The binder covers a patch on a pyridoxamine 5'-phosphate oxidase family protein from Gammaproteobacteria, where a helix bearing leucine, tryptophan and arginine side chains lies beside several strands and loops.

Target sequence: MNLSKTSAWTESDVRSFLASSTIPMRIATNTASYPTLCSVWYLFDEQQGDLLCVSHEKSQLVSDLMANQKCSFEIAPNDPPYYGVRGKAVVTLSKDKALETLTTLMPRYLGGTESRLAKWLIGRSDEEYVLRLKPVQVTSWDYRERMS

Starting binder sequence: GKEFLKEILKFIEKLDISDLPFEIIEAVLDIFENLLKKVSDKADQEELLKVFKKFIEQFVEYVRHDGGNNPKYYKKLEEAFDIFEDMKEKIKKN

Co-folded model of the target and the binder:
Amino acid sequence: MNLSKTSAWTESDVRSFLASSTIPMRIATNTASYPTLCSVWYLFDEQQGDLLCVSHEKSQLVSDLMANQKCSFEIAPNDPPYYGVRGKAVVTLSKDKALETLTTLMPRYLGGTESRLAKWLIGRSDEEYVLRLKPVQVTSWDYRERMS
Amino acid sequence: GKEFLKEILKFIEKLDISDLPFEIIEAVLDIFENLLKKVSDKADQEELLKVFKKFIEQFVEYVRHDGGNNPKYYKKLEEAFDIFEDMKEKIKKN
């Protein structure tokens, strides 16, 4: 992991945060016009140090990343005290393992696979891309002691 | 009539849920629910289902990305799924 020299957390702390957090990840993508932002449910692949998310093949997110695989990302709560992880990544897109990735995401964000939303997403898994964010630059901040 | 149905469905197909206040999403669901009660022609029911499925697909994307942390959007999506299943059952019986 290429961690910024100004990072508040060590690589071990950043990896622990990414593995345990269920705060949705914000992704900023490049377009020919204004950049686009969206929030996604994510997984941290601890072995490779990559972030995974899933998006529909016809989504703006997939369209943007097909045209330009570079993105920025952030995982942080909205309310003070402020802390979190921010970075830059190159994305690979694949339909391989979309079902497995969706099935892992559902417990984290929907409490299981039994809700109608979870079943809807799982049921259309062949229309979903796995987006693998490979971080090239990462930083963190933590103002919880200063703001408490 | 049929022309009214076509006009409403054209309007709804153009909507972008990410730009809509919650109250407008609720109004759109009420429109679909009312149309389900009034439309008896099978071809019209199938068009209604097609347009509603597209609306649900947008709503699903909205909930999974931007609106998913707000319980009222999640609960409203569950209602949309109920309406969708009712539509499928009515078409099956027709």
């Amino acid at each position: 992991m290429n961690l910024s020299k100004t990072s508040a957390w060590t690589e071990s702390d950043v990896r622990s945060f990414l593995a345990s957090s269920t705060i949705p990840m914000r992704i900023a993508t490049n377009t020919a016009s204004y950049p686009t932002l969206c929030s996604v449910w994510y997984l941290f692949d601890e072995q490779q140090g990559d972030l995974l998310c899933v998006s529909h093949e016809k989504s703006q997110l997939v369209s943007d990343l097909m045209a330009n695989q570079k993105c920025s990302f952030e995982i942080a709560p909205n309310d003070p005290p402020y802390y979190g992880v921010r970075g830059k990544a190159v994305v690979t897109l694949s339909k391989d393992k979309a079902l497995e990735t969706l099935t892992t995401l559902m417990p984290r964000y929907l409490g299981g696979t039994e809700s109608r939303l979870a079943k809807w997403l799982i049921g259309r898994s062949d229309e979903e891309y796995v987006l693998r964010l490979k971080p090239v630059q990462v930083t963190s901040w933590d103002y919880r002691e200063r703001m408490s | 009539g049929k022309e009214f149905l076509k006009e409403i469905l054209k309007f709804i197909e153009k909507l972008d849920i990410s730009d809509l206040p919650f109250e407008i999403i609720e109004a759109v669901l009420d429109i679909f629910e009312n149309l389900l009660k009034k439309v008896s022609d099978k071809a019209d029911q199938e068009e209604l289902l097609k347009v509603f499925k597209k609306f649900i697909e947008q709503f699903v994307e909205y909930v999974r990305h931007d609106g998913g942390n707000n319980p009222k959007y999640y609960k409203k999506l569950e209602e949309a799924f109920d309406i969708f299943e009712d539509m499928k059952e009515k078409i099956k019986k027709n």

The binder's third helix meets both the target's helix and its strands, while the fourth lies against the target's helical side. Every structure and binding outcome here is a prediction, with no affinity measurement behind it. Each step edits the binder and is compared with the parent sequence, the best design up to that point.

## Step 1: positions 65, 78 and 84

The edits are H to E at position 65, E to D at 78 and F to K at 84. H65 hydrogen-bonds to the backbone of target S39 and touches V40, E78 forms a salt bridge with target R116, and F84 rests against target W120. Set against the parent sequence, the variant's predicted binding is far inferior. No reliable bound arrangement emerges, and with three contacts disturbed together, no single edit can be blamed.

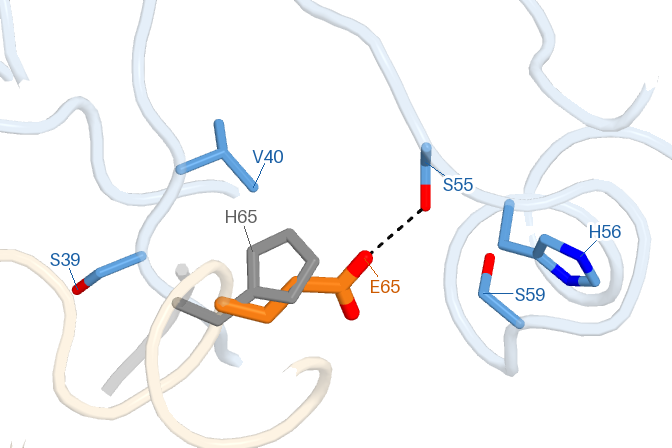
H to E at position 65, with the old side chain gray, the new one orange, and target residues including S39 and V40 blue. Throughout, dashed lines are the polar contacts of just the one model drawn; a bond that most other predictions lack is treated as absent in the text.

## Step 2: positions 16, 60 and 65

This step combines D to P at position 16, V to T at 60 and H to Q at 65. D16 is a loop residue without lasting target contact, V60 nestles against target L117, W120 and L121, and H65 meets target S39 and V40. Following these edits, the binder is expected to bind much less tightly. Its placement is again uncertain. Threonine's hydroxyl may suit those hydrophobic neighbours poorly, but the edits are not separated.

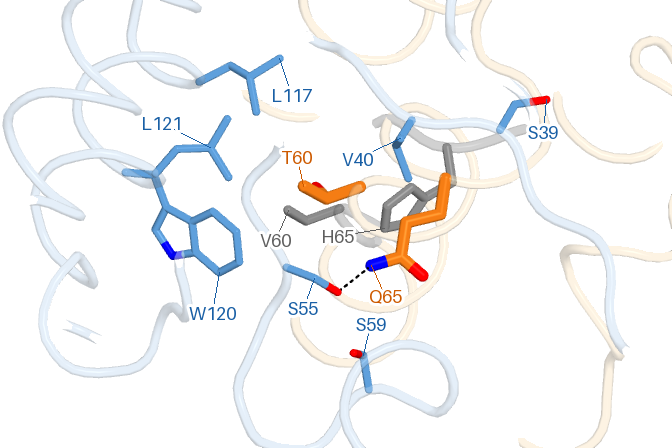
H to Q at position 65 and V to T at 60, with target S39, L117, W120 and L121.

## Step 3: position 81

The edit is F to Y at position 81, where the fourth helix presses a ring against target R116, L117 and W120. Predicted binding is diminished. Tyrosine keeps all these neighbours, so the contacts do not explain the loss, though partly burying a hydroxyl could be costly.

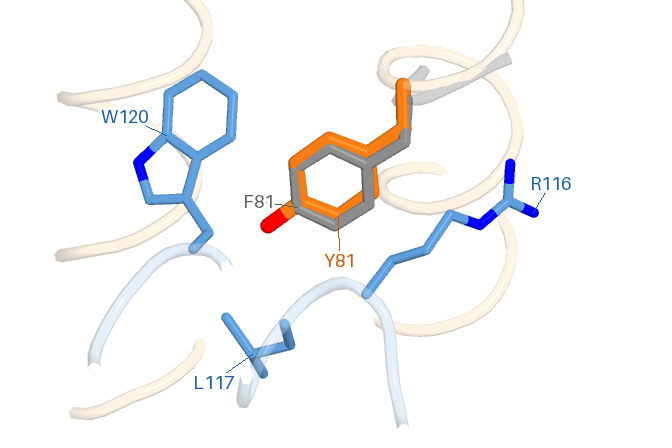
F to Y at position 81, with target R116, L117 and W120.

## Step 4: position 26

E to Q at position 26 removes a charge from the second helix, at a site with no regular target contact. In the prediction, variant and parent sequence are about indistinguishable. Glutamine also stays clear of the target, which probably explains it. The edit is not kept.

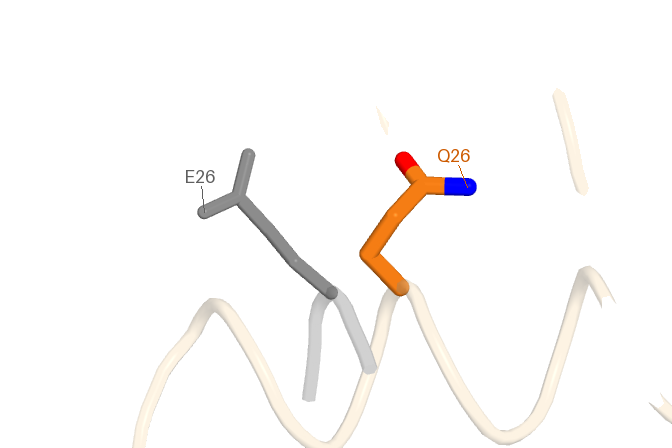
E to Q at position 26, with no target residue near enough to draw.

## Step 5: position 53

K to E at position 53 reverses a charge on the third helix, where lysine leans against target W120. The binder is now predicted to bind more tightly. E53 forms a salt bridge with target R124, while binder E61 loses its own bridge to that arginine. Replacing a positive charge with a negative one near R124 is the likely benefit. This variant becomes the parent sequence.

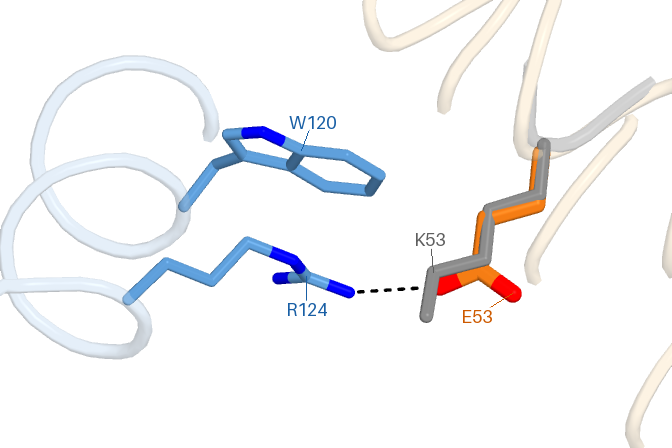
K to E at position 53, with target W120 and R124.

## Step 6: position 44

D to E at position 44 lengthens a third-helix side chain that does not engage the target. Modelled binding is essentially preserved. Glutamate carries the same charge and finds no partner either, so little difference would be expected. The parent sequence stands.

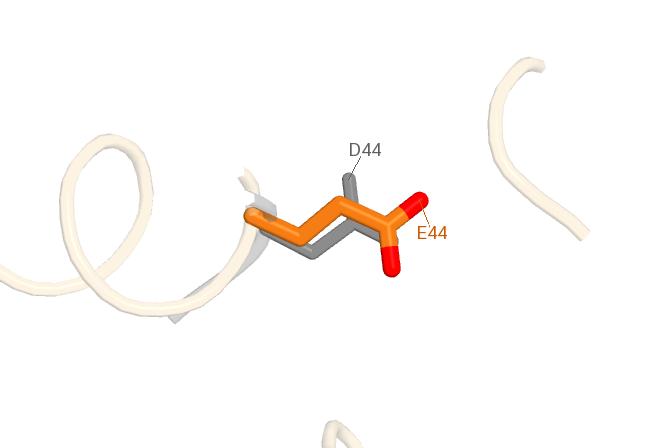
D to E at position 44, with no target residue in range.

## Step 7: position 63

V to I at position 63 enlarges a third-helix residue that only grazes target L117. Against the parent sequence, computed binding is superior. Isoleucine still just brushes L117, but binder E85 gains a salt bridge with target R116, and the backbone of binder E78 hydrogen-bonds to that arginine. The effect may be indirect, through a small adjustment of the fourth helix. The edit is carried forward.

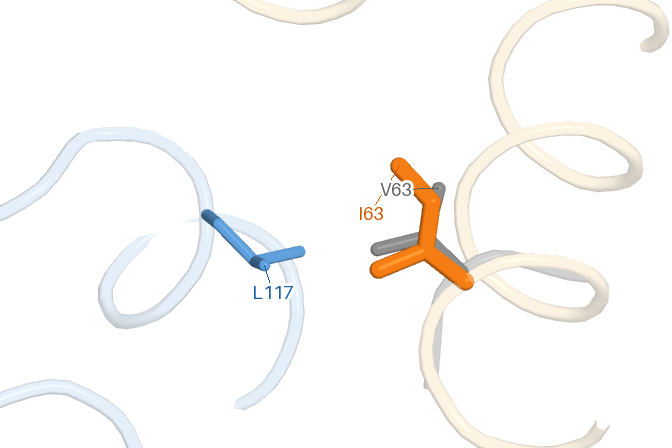
V to I at position 63, beside target L117.

## Step 8: positions 53, 74 and 82

The edits are E to T at position 53, Y to R at 74 and D to S at 82. E53 touches target W120 and pairs with R124, Y74 covers target L117, and D82 pairs with target R116. The resulting binder is predicted to bind less tightly. T53 loses touch with the target, while R74 and S82 only skim target L110 and R116, respectively. Giving up salt bridges and hydrophobic contact together plausibly accounts for the decline.

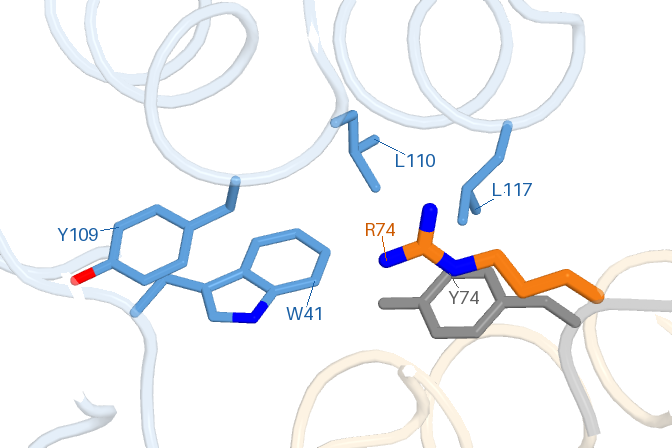
Y to R at position 74, with target W41, Y109, L110 and L117.

## Step 9: positions 56, 61 and 82

Here I to L at position 56 accompanies E to W at 61 and D to Y at 82. I56 lies against target W120, E61 sits near the like-charged target E128, and D82 bridges to target R116. Predicted binding is greatly diminished. L56 still meets W120, W61 reaches target S59, and Y82 lies against R116 without a charge to pair with it. The lost bridge or the added bulk may be responsible, but neither is isolated.

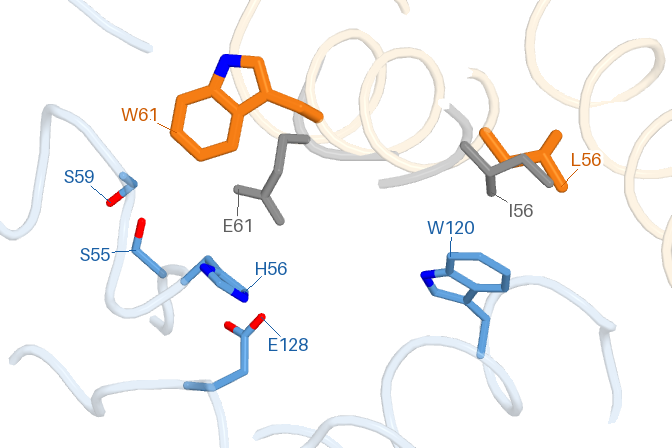
E to W at position 61 and I to L at 56, with target H56, S59, W120 and E128.

## Step 10: position 66

D to S at position 66 alters a loop residue in faint contact with target S39. Compared with the parent sequence, modelled binding is much the same. Serine's contact is equally faint, suggesting that the charge matters little here. The parent sequence is unchanged.

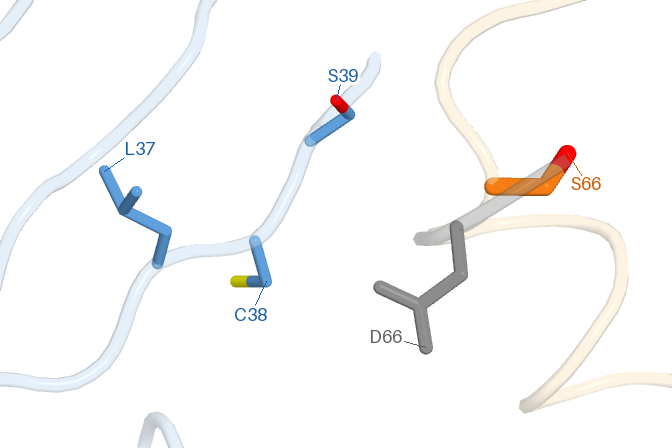
D to S at position 66, near target L37, C38 and S39.

## Step 11: position 85

E to A at position 85 trims a side chain that lies along target R116 and forms a salt bridge with it. After this edit, the binder is expected to bind less tightly. Alanine no longer reaches the target, so E85 appears to contribute even though binder E78 and D82 share the same partner.

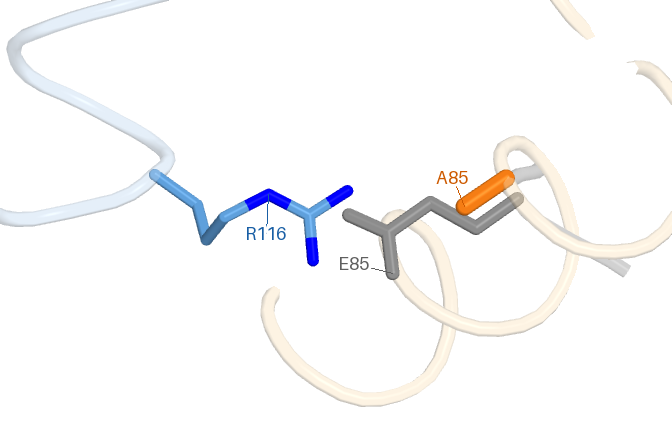
E to A at position 85, with target R116.

## Step 12: positions 57, 66 and 84

The edits are E to D at position 57, D to S at 66 and F to Y at 84. E57 makes glancing contact with target W120, D66 grazes target S39, and F84 rests on W120. Predicted binding is enhanced, and this becomes the parent sequence.

D57 hydrogen-bonds to target W120 and holds target R124 through a salt bridge and a backbone hydrogen bond, despite lying near the negative target E127. Binder E61 regains its bridge to R124 as E53 lets go. Y84 stays on W120, and S66 remains marginal. Since the serine was neutral alone, positions 57 and 84 are the likelier sources, although their shares are unknown.

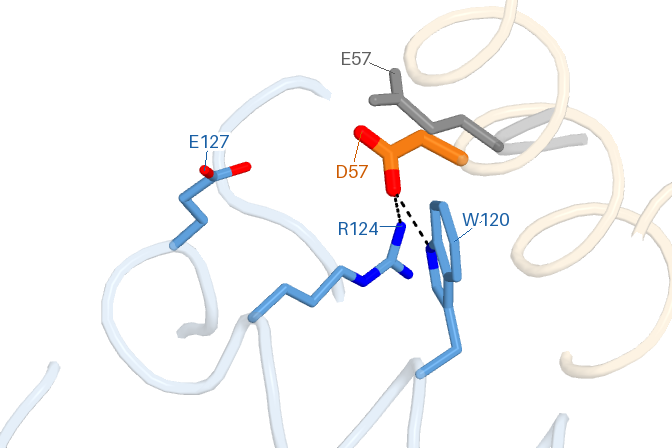
E to D at position 57, with target W120, R124 and E127.

## Step 13: position 78

E to L at position 78 replaces a residue holding target R116 by both a salt bridge and a backbone hydrogen bond. Beside the parent sequence, the variant's computed binding is far inferior. Leucine hardly meets the arginine and both links vanish, suggesting a need for a carboxylate that can reach it.

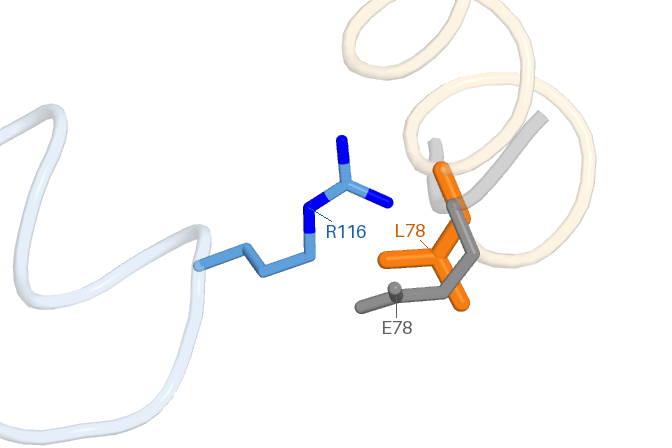
E to L at position 78, with target R116.

## Step 14: position 60

V to D at position 60 puts a charge where valine sits among target L117, W120 and L121. The binder is predicted to bind far less tightly. It shifts on the target, and D60 leaves L117, pairing with target R124 but approaching the negative target E128. Binder I56 also loses W120. The new salt bridge apparently cannot make up for a disrupted hydrophobic fit.

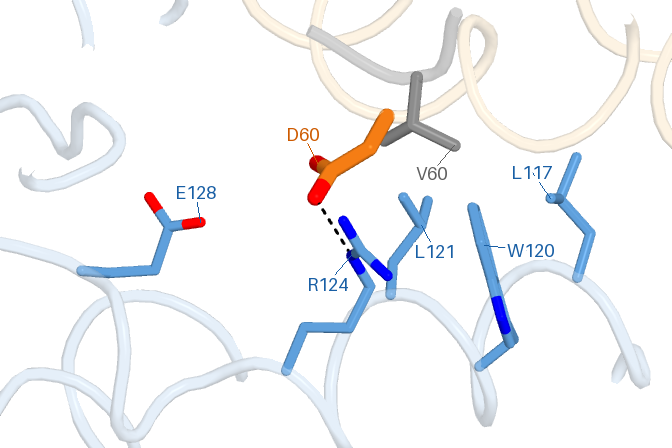
V to D at position 60, with target L117, W120, L121, R124 and E128.

## Step 15: position 61

E to D at position 61 shortens a side chain that hydrogen-bonds to target S55 and the backbone of H56, pairs with R124 and lies near E128. Modelled binding is roughly preserved. D61 drops the S55 and H56 contacts but keeps the salt bridge, so those contacts seem dispensable. E61 is retained.

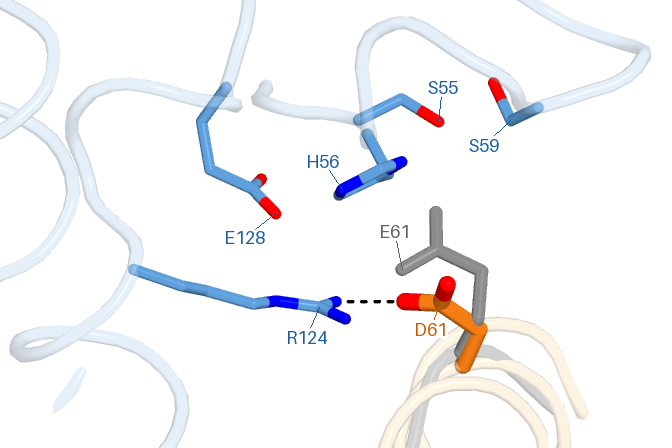
E to D at position 61, with target S55, H56, R124 and E128.

## Step 16: positions 17, 57 and 65

This step makes I to Q at position 17, D to N at 57 and H to Q at 65. I17 sits in a loop without sustained target contact, D57 engages target W120 and R124, and H65 hydrogen-bonds to target S39 and S55. Relative to the parent sequence, predicted binding is inferior.

Q17 reaches target S59 and the backbone of Q60. N57 hydrogen-bonds to W120 and R124 but cannot form a salt bridge, and Q65 loses the side-chain bond to the S39 backbone. Either loss could outweigh the new loop contacts.

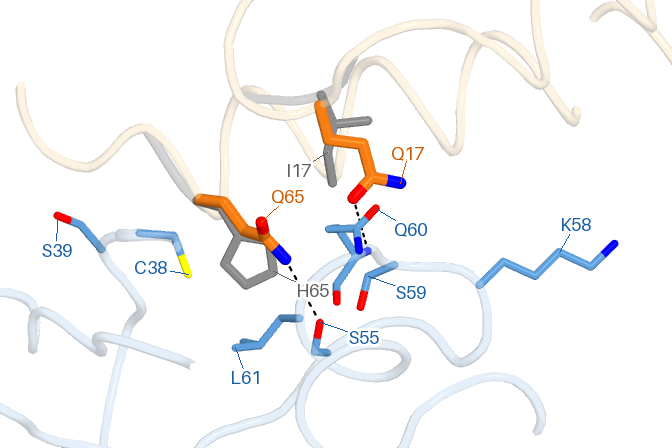
H to Q at position 65 and I to Q at 17, with target S39, S55, S59 and Q60.

## Step 17: position 60

V to M at position 60 places a longer hydrophobic side chain where valine meets target L117, W120 and L121. The binder is expected to bind much less tightly. Methionine touches the same residues, while binder E61 loses its bond to the backbone of target H56. The contacts alone hardly explain so large a drop. Together with the threonine and aspartate variants, it suggests a site that is selective for both size and nonpolar character.

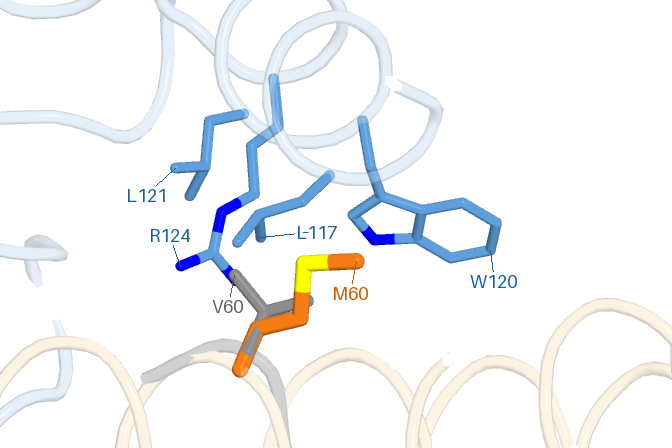
V to M at position 60, with target L117, W120, L121 and R124.

## What the target asks of a binder

The best design comes from step 12 and is predicted to bind far better than the start, with a confidently modelled interface. It carries K to E at position 53, E to D at 57, V to I at 63, D to S at 66 and F to Y at 84.

Final binder sequence: GKEFLKEILKFIEKLDISDLPFEIIEAVLDIFENLLKKVSDKADQEELLKVFEKFIDQFVEYIRHSGGNNPKYYKKLEEAFDIYEDMKEKIKKN

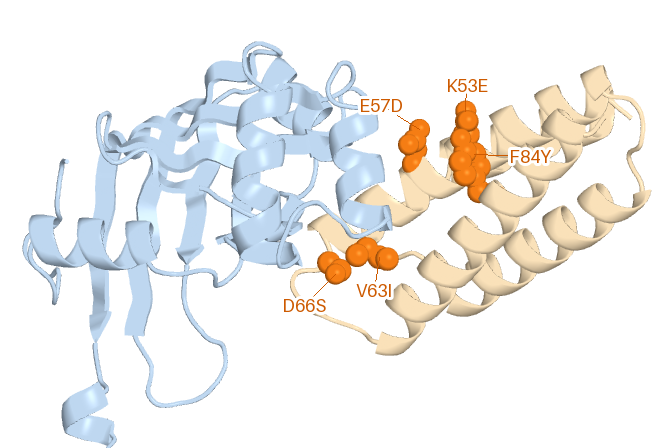
The final complex, with the target pale blue, the binder pale orange, and side chains that differ from the start as orange spheres.

The predictions favor a close hydrophobic fit over target L117, W120 and L121. That means compact valine at binder position 60, phenylalanine rather than tyrosine at 81, and isoleucine over valine at 63. Binder I56, Y74, L77 and Y84 complete this surface, though none was tested alone.

Around it, they favor acidic side chains facing the target's arginines. Binder E78, D82 and E85 surround R116, with the clearest evidence for 78 and 85. D57 and either acid at 61 meet R124, and glutamate is preferred to lysine at nearby 53. Toward the strands, binder R64 pairs with target E128 and H65 bonds to target S39. Every variant replacing H65 fared worse, but always alongside other edits.

The changes to avoid, by these predictions, are charge or extra length at position 60, a hydroxyl on the ring at 81, and loss of the carboxylates that reach target R116.